# Reshaping a nanobody's interface with a DUF1905 protein

Our starting design was a 123-residue nanobody, modelled with all three CDR loops against the strands and loops of a DUF1905 domain-containing protein from Nocardioides. Every structure and every shift in binding here was computed, and none was measured.

The target: MESAAAGGEPDGGGTWEFEAEPWPYETGSWVFVTLPEDVDEEVRLLSGPRRGFGSVRVEVSCGSSTWSTSVFPSADGFVLPLKAAVRRAELLEVGSPARFTLRLL

The starting nanobody: QVQLVESGGGLVQAGGSLRLSCAASGRTEDVFIIGWFRQAPGKERESVAAILLVFGTPHYADSVKGRFTISRDNSKNTVYLQMNSLKPEDTAVYYCAADVGGRYPDEDDYDYWGQGTQVTVSS

Structure prediction before any mutation:
Amino acid sequence: MESAAAGGEPDGGGTWEFEAEPWPYETGSWVFVTLPEDVDEEVRLLSGPRRGFGSVRVEVSCGSSTWSTSVFPSADGFVLPLKAAVRRAELLEVGSPARFTLRLL
Amino acid sequence: QVQLVESGGGLVQAGGSLRLSCAASGRTEDVFIIGWFRQAPGKERESVAAILLVFGTPHYADSVKGRFTISRDNSKNTVYLQMNSLKPEDTAVYYCAADVGGRYPDEDDYDYWGQGTQVTVSS
Repeated sequence: MESAAAGGEPDGGGTWEFEAEPWPYETGSWVFVTLPEDVDEEVRLLSGPRRGFGSVRVEVSCGSSTWSTSVFPSADGFVLPLKAAVRRAELLEVGSPARFTLRLL
Repeated sequence: QVQLVESGGGLVQAGGSLRLSCAASGRTEDVFIIGWFRQAPGKERESVAAILLVFGTPHYADSVKGRFTISRDNSKNTVYLQMNSLKPEDTAVYYCAADVGGRYPDEDDYDYWGQGTQVTVSS
């Protein structure tokens, strides 16, 4: 009767799972996901000192890909850039939600 | 692939100004950050300034803030470093570098580097 905590409690170690929909920045080759509000708030609270451009270093997993990158502040919260190589490998497409695991570094 | 070519270096008197250019060519649509670095004789290479190309957001080392300005010209794929109030301590070879990974703007995260341009500030 125990075990599965509803609501996906954070482990307190700065790791989150979430779904997000990739969106394009203008007509360039860069595509982003915006962190959901709850993840964004926790990243702001738990991250250490900000790096260049106000960024926070993270490790991200999606499907079979795991890579290091940063999330960057924007008007709508932190955004996670999705480079072309990852989008090709994981078949990530604008407008199609995907599942990510994000870990603070 | 991305190729970077710096220009605009030279000899200038202390208190003077120079404008460096970094011209990017190749698959420039994948470039996320352009950064300027410098290396003085006998010293380690250090970050000077960087610009997040997609948003135009600049970042500066404390030693140059208020004196240097980084900017971009998207129509020419060129990034500029305007250097004002130059000091002898600014003497160095200046390099531009490009990050296509969207990682973090440390020296180890940049994928492509220019050959460098010499800036010499005489007292």

Numbering runs sequentially along each chain, without an antibody scheme. In CDR1, binder Phe32 lay against target Trp30, Phe32, Phe72 and Pro81. CDR2 gathered around target Phe53 and reached across to target Tyr25. In CDR3, binder Gly102 made a backbone hydrogen bond to target Thr69, and binder Asp106 formed a salt bridge with target Arg51.

Each step changed the binder, starting from the best design so far, which we'll call the baseline.

## Step 1: Val31→Ile/Tyr104→Phe/Pro105→Leu

Set against the start, Val31→Ile/Tyr104→Phe/Pro105→Leu was predicted to bind about equally well. Leu105 rested on target Gly52 and Phe53, where proline had only grazed the glycine. However, position 31 lost its backbone hydrogen bond to target Trp30, and position 104 loosened from target Arg57. These effects may have cancelled, and the baseline stood.

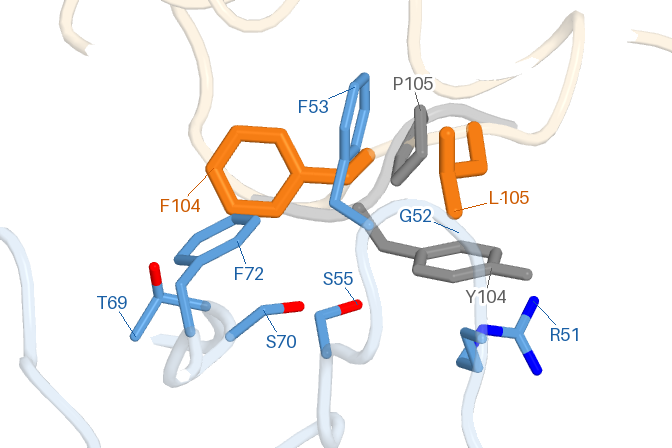
Tyr104→Phe/Pro105→Leu, with old side chains in gray, new ones in orange, and target residues including Gly52, Phe53 and Phe72 in blue. Only one of the repeated predictions is pictured each time, with dashes for its possible hydrogen bonds; the text follows the consensus of the predictions, so the two can differ.

## Step 2: Val54→Pro

Val54→Pro, in CDR2, seemed to help predicted binding and became the baseline. Proline kept valine's backbone hydrogen bond to target Tyr25 and its packing against target Tyr25 and Phe32, and it added target Trp30. Its ring suits aromatic faces and restricts the backbone, which may have steadied the loop. Elsewhere, binder Arg103 was no longer near the like charge of target Lys83.

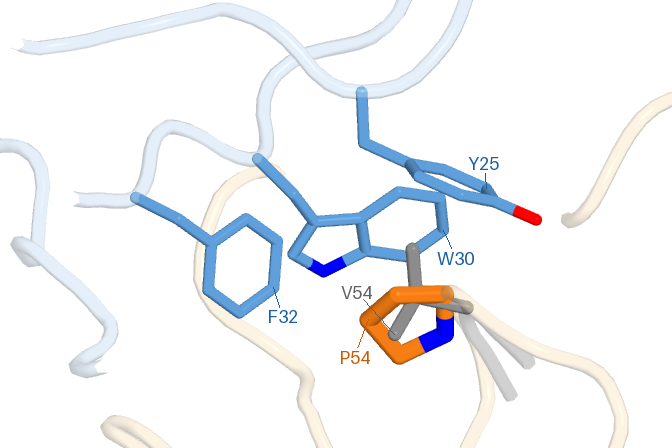
Val54→Pro beside target Tyr25, Trp30 and Phe32.

## Step 3: Leu53→Phe

Next came Leu53→Phe, and the computed verdict was a loss. This CDR2 leucine had leaned on target Trp30, whereas phenylalanine found no lasting contact, and framework Lys76 lost that tryptophan too. The rigid ring probably fitted poorly, and leucine stayed.

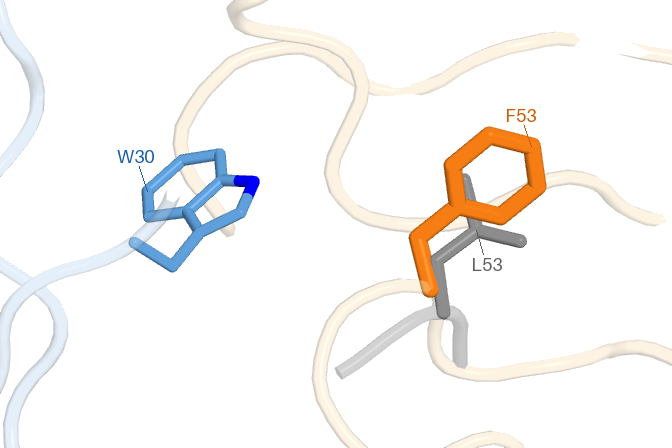
Leu53→Phe with target Trp30.

## Step 4: Leu52→Phe/Phe55→Leu

For Leu52→Phe/Phe55→Leu, predicted affinity improved over the baseline, and both changes were kept. Position 52 held on to target Phe53 and Phe72 and now reached target Phe32. Position 55 stayed on target Tyr25 but traded target Phe32 and Val79 for Ser74. An aromatic ring may be better placed at 52, among three phenylalanines, though neither change was tried alone.

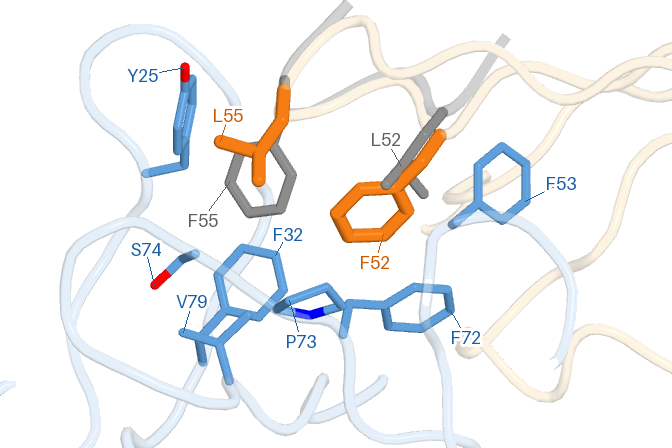
Leu52→Phe/Phe55→Leu among target Tyr25, Phe32, Phe53, Phe72 and Ser74.

## Step 5: Thr57→Tyr/Gly102→Ala/Tyr104→Gly

Turning to Thr57→Tyr/Gly102→Ala/Tyr104→Gly, the result was a gain in modelled binding, and all three were carried forward. Tyr57 kept threonine's contact with target Phe53, and also lay against target Pro73 and hydrogen-bonded to its backbone. Ala102 preserved the backbone bonds to target Thr69 and Ser70 while adding contact with target Phe72 and Pro81.

Gly104 gave up the tyrosine's contact, by then with target Arg51, and binder Asp109 gained a salt bridge to target Arg57. We can't divide the credit among the three.

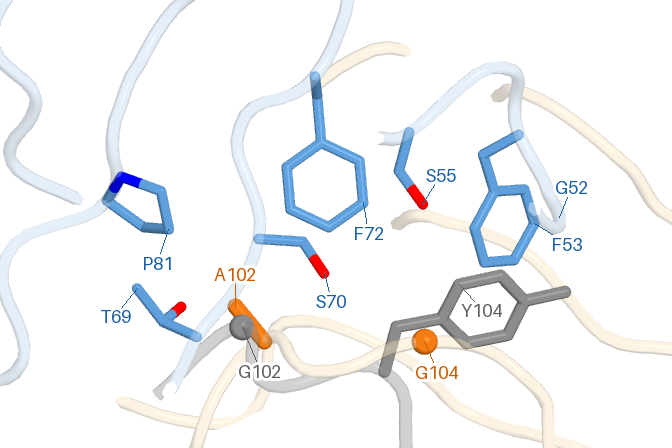
Gly102→Ala/Tyr104→Gly near target Thr69, Ser70, Phe72 and Pro81.

## Step 6: Pro54→Tyr

The Pro54→Tyr variant was predicted to be a weaker binder than the baseline and was dropped. Tyrosine touched target Tyr25, Gly28 and Trp30 but let go of target Phe32. CDR1 also lost hydrogen bonds to target Trp30 and Ala84, suggesting that replacing proline disturbed the fit beyond its own loop.

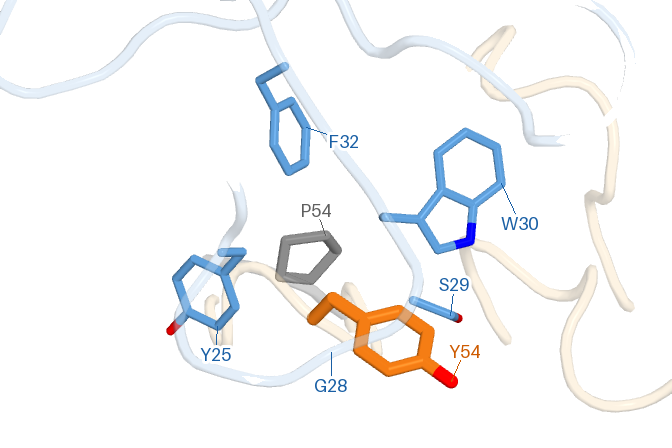
Pro54→Tyr with target Tyr25, Gly28, Trp30 and Phe32.

## Step 7: Phe32→Met/Pro54→Tyr/Tyr57→Met

Phe32→Met/Pro54→Tyr/Tyr57→Met appeared to hurt predicted binding badly and was discarded. Binder positions 32 and 54 both lost target Phe32, and Met57 kept target Phe53 but neither interaction with target Pro73. Tyr54 alone had cost less, so one or both methionines probably added to the damage.

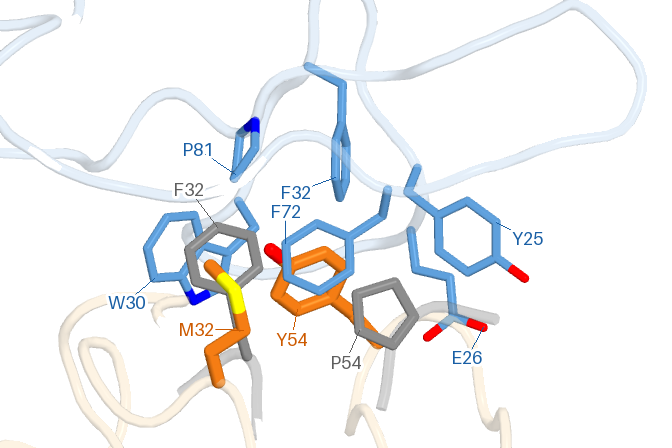
Phe32→Met/Pro54→Tyr against target Tyr25, Trp30, Phe32 and Pro81.

## Step 8: Asp106→Glu

On Asp106→Glu, the computed verdict was neutral. Either acid at this CDR3 position formed the salt bridge with target Arg51, whose flexible side chain could presumably accommodate the extra methylene. Aspartate remained.

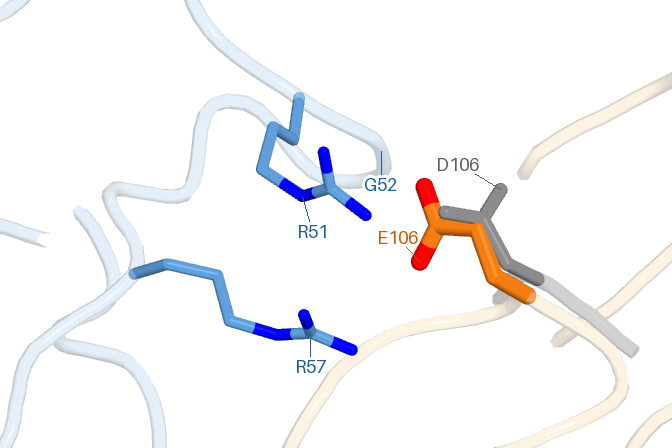
Asp106→Glu near target Arg51, Gly52 and Arg57.

## Step 9: Pro54→Leu/Asp106→Phe

With Pro54→Leu/Asp106→Phe, expected affinity fell far below the baseline. Leu54 touched target Tyr25 and Trp30 but lost target Phe32. Phe106 replaced the salt bridge with packing against target Arg51, Gly52 and Arg57. The nanobody shifted, and CDR1 lost hydrogen bonds to target Ser29 and Ala84. Either change could have contributed, and neither was kept.

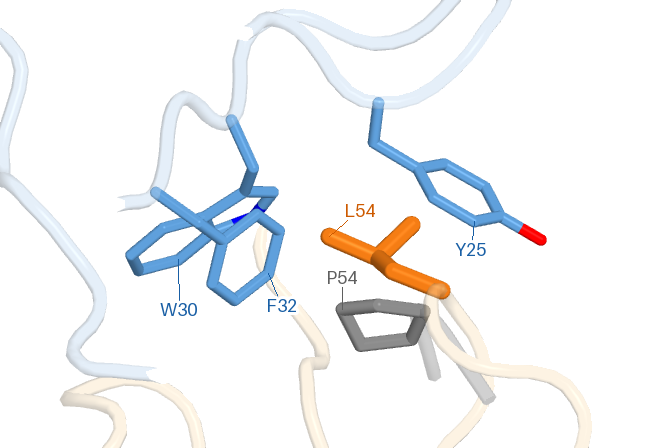
Pro54→Leu beside target Tyr25, Trp30 and Phe32.

## Step 10: Pro54→Val

For the reversion Pro54→Val, modelled binding showed a large loss, so proline stayed. Valine still touched target Tyr25, Trp30 and Phe32, so its own contacts don't explain the drop. However, binder Val31 lost its bond to target Trp30, and binder Phe52 lost target Phe32. That fits the idea that proline helped position the residues around it.

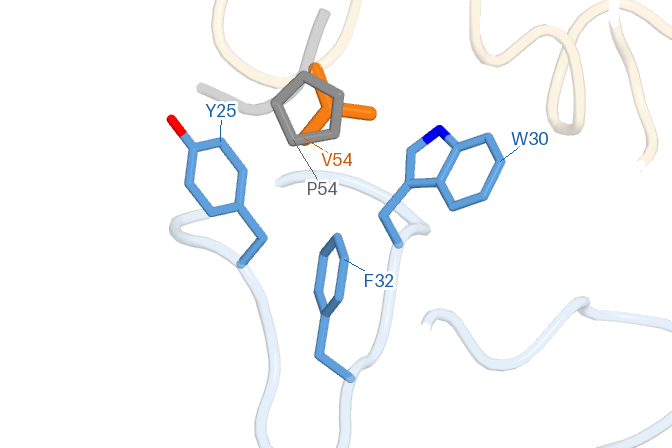
Pro54→Val with target Tyr25, Trp30 and Phe32.

## Step 11: Phe52→Tyr/Leu55→Val

Compared with the baseline, Phe52→Tyr/Leu55→Val was a weaker predicted binder and was set aside. Val55 still met target Tyr25, but Tyr52 lost target Phe32. Binder Pro54 also lost its bond to target Tyr25, and binder Tyr57 came off target Pro73. A hydroxyl may be unwelcome in that nonpolar cluster, or the branched valine may have altered the loop.

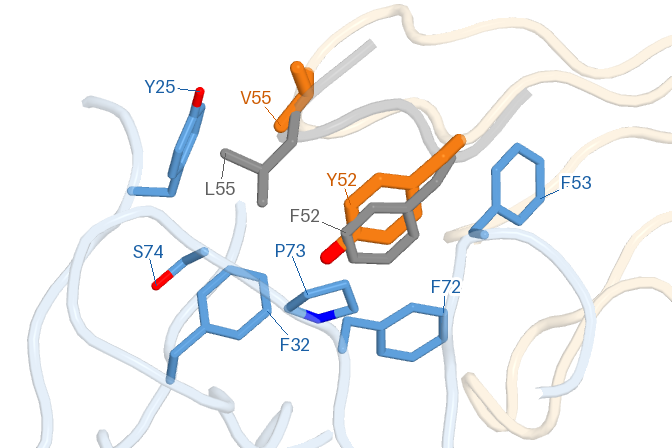
Phe52→Tyr/Leu55→Val among target Tyr25, Phe32, Phe53, Phe72 and Pro73.

## Step 12: Leu53→Tyr

Leu53→Tyr seemed to hurt computed binding, and leucine stayed. Like phenylalanine before it, tyrosine failed to hold target Trp30. New salt bridges from binder Asp108 to target Arg51 and Arg57 evidently didn't compensate. Both results suggest that this position accommodates aromatic rings poorly.

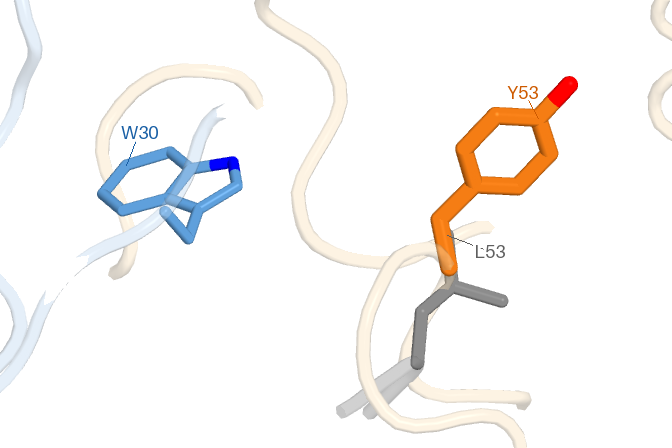
Leu53→Tyr with target Trp30.

## Step 13: Val31→Phe/Ala50→Gly

Then came Val31→Phe/Ala50→Gly, with a neutral prediction that left the baseline in place. Position 31 bonded to target Trp30 through its backbone, and phenylalanine preserved that bond. Gly50 lost most of alanine's contact with target Phe53, while binder Phe32 gained target Lys83, possibly offsetting it.

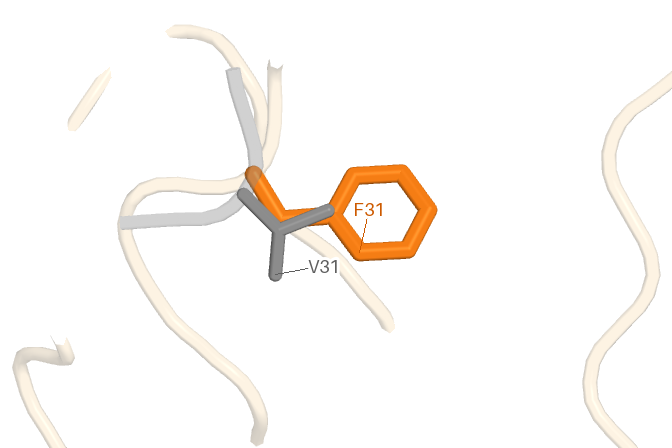
Val31→Phe, with no target residue near enough to be drawn.

## Step 14: Glu29→Arg/Asp106→Phe

Predicted affinity declined with Glu29→Arg/Asp106→Phe, and the pair was dropped. In CDR1, Arg29 lost glutamate's backbone bond and packing with target Ser29 and only brushed target Trp30. Phe106 again exchanged the salt bridge to target Arg51 for packing, and again the nanobody moved. The acid may help set its orientation, although Phe106 was never tried alone.

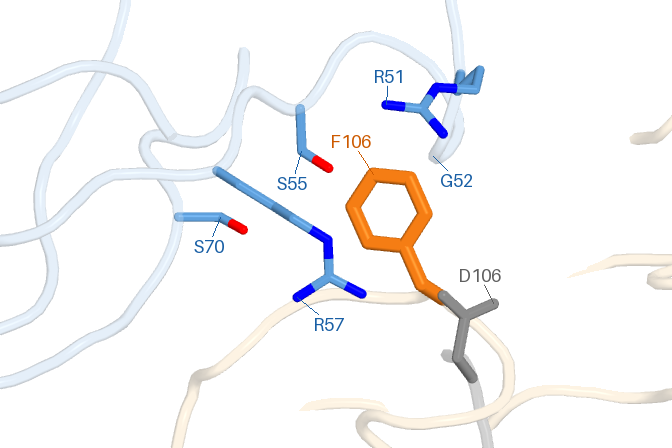
Asp106→Phe near target Arg51, Gly52 and Arg57.

## Step 15: Phe52→Trp

For Phe52→Trp, modelled binding came out level with the baseline. Tryptophan met the same target Phe32, Phe53 and Phe72, but binder Tyr57 lost target Pro73 and binder Ala102 lost target Phe72. Any benefit of the larger ring may have come at its neighbours' expense, and phenylalanine remained.

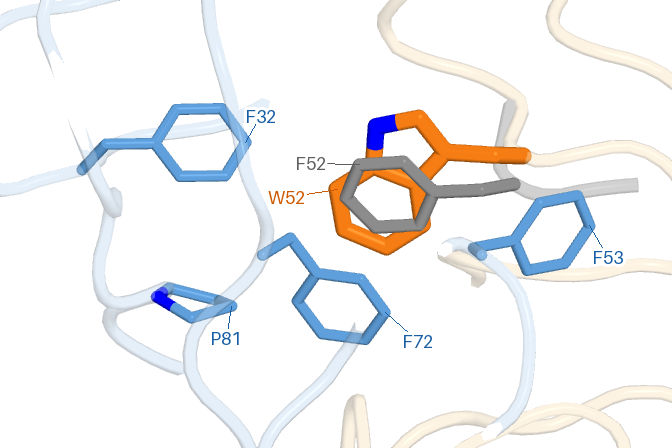
Phe52→Trp among target Phe32, Phe53, Phe72 and Pro81.

## Step 16: Glu29→His

The Glu29→His variant was predicted to be an equivalent binder and wasn't adopted. Histidine stayed against target Ser29 without the backbone hydrogen bond, suggesting that neither this bond nor the negative charge was essential.

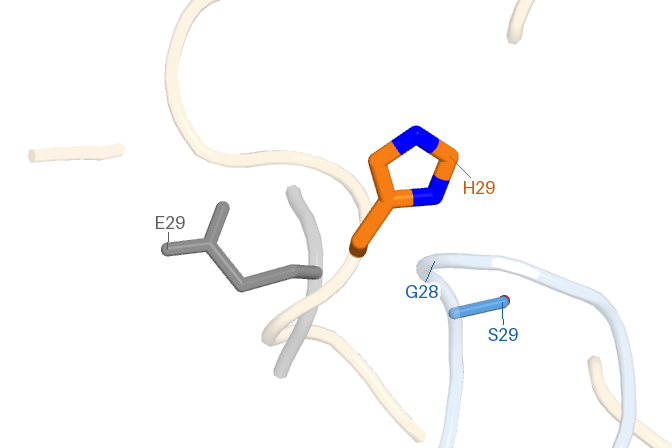
Glu29→His beside target Gly28 and Ser29.

## Step 17: Arg103→Leu/Pro105→Val

Arg103→Leu/Pro105→Val seemed to help predicted binding, and both changes were kept. Leu103 retained arginine's backbone hydrogen bond to target Ser70, added one to target Arg57, and settled against target Ser68 and Thr69. Val105 covered target Gly52 and Phe53 as proline had. Closer packing and less positive charge near a target arginine are plausible reasons, but the two changes weren't separated.

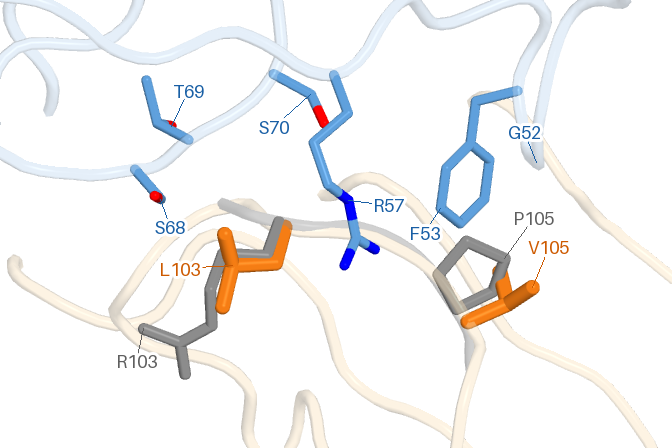
Arg103→Leu/Pro105→Val with target Gly52, Phe53, Arg57, Ser68, Thr69 and Ser70.

## What this target wants from a binder

That step produced the best design, predicted to bind far better than the start, with a confidently modelled interface. It carried Leu52→Phe/Val54→Pro/Phe55→Leu/Thr57→Tyr in CDR2 and Gly102→Ala/Arg103→Leu/Tyr104→Gly/Pro105→Val in CDR3.

Its sequence: QVQLVESGGGLVQAGGSLRLSCAASGRTEDVFIIGWFRQAPGKERESVAAIFLPLGYPHYADSVKGRFTISRDNSKNTVYLQMNSLKPEDTAVYYCAADVGALGVDEDDYDYWGQGTQVTVSS

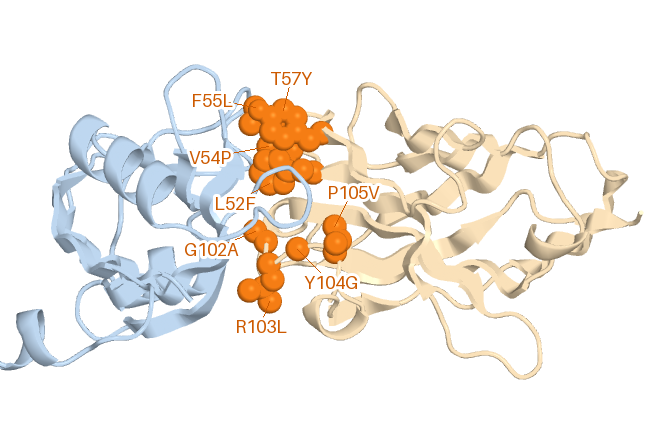
The final complex, with the target in pale blue, the binder in pale orange and the side chains that differ from the start as orange spheres.

The predictions favor a close, largely nonpolar fit over target Tyr25, Trp30, Phe32, Phe53 and Phe72. On the binder, the clearest preferences were proline at 54 and leucine at 53. The favored designs also had phenylalanine at 32, phenylalanine or equally tryptophan at 52, and a tyrosine at 57 that reached target Pro73.

In CDR3, they favor small or aliphatic residues at 102 to 105, backbone hydrogen bonds to target Thr69 and Ser70, and acids at 106 and 109 facing target Arg51 and Arg57. Binder positions 29, 31 and 50 tolerated some variation.

They argue against replacing binder Pro54 or putting an aromatic ring at 53. More tentatively, since these changes came in combinations, they also disfavor tyrosine at 52, methionine at 32 or 57, and giving up the acid at 106.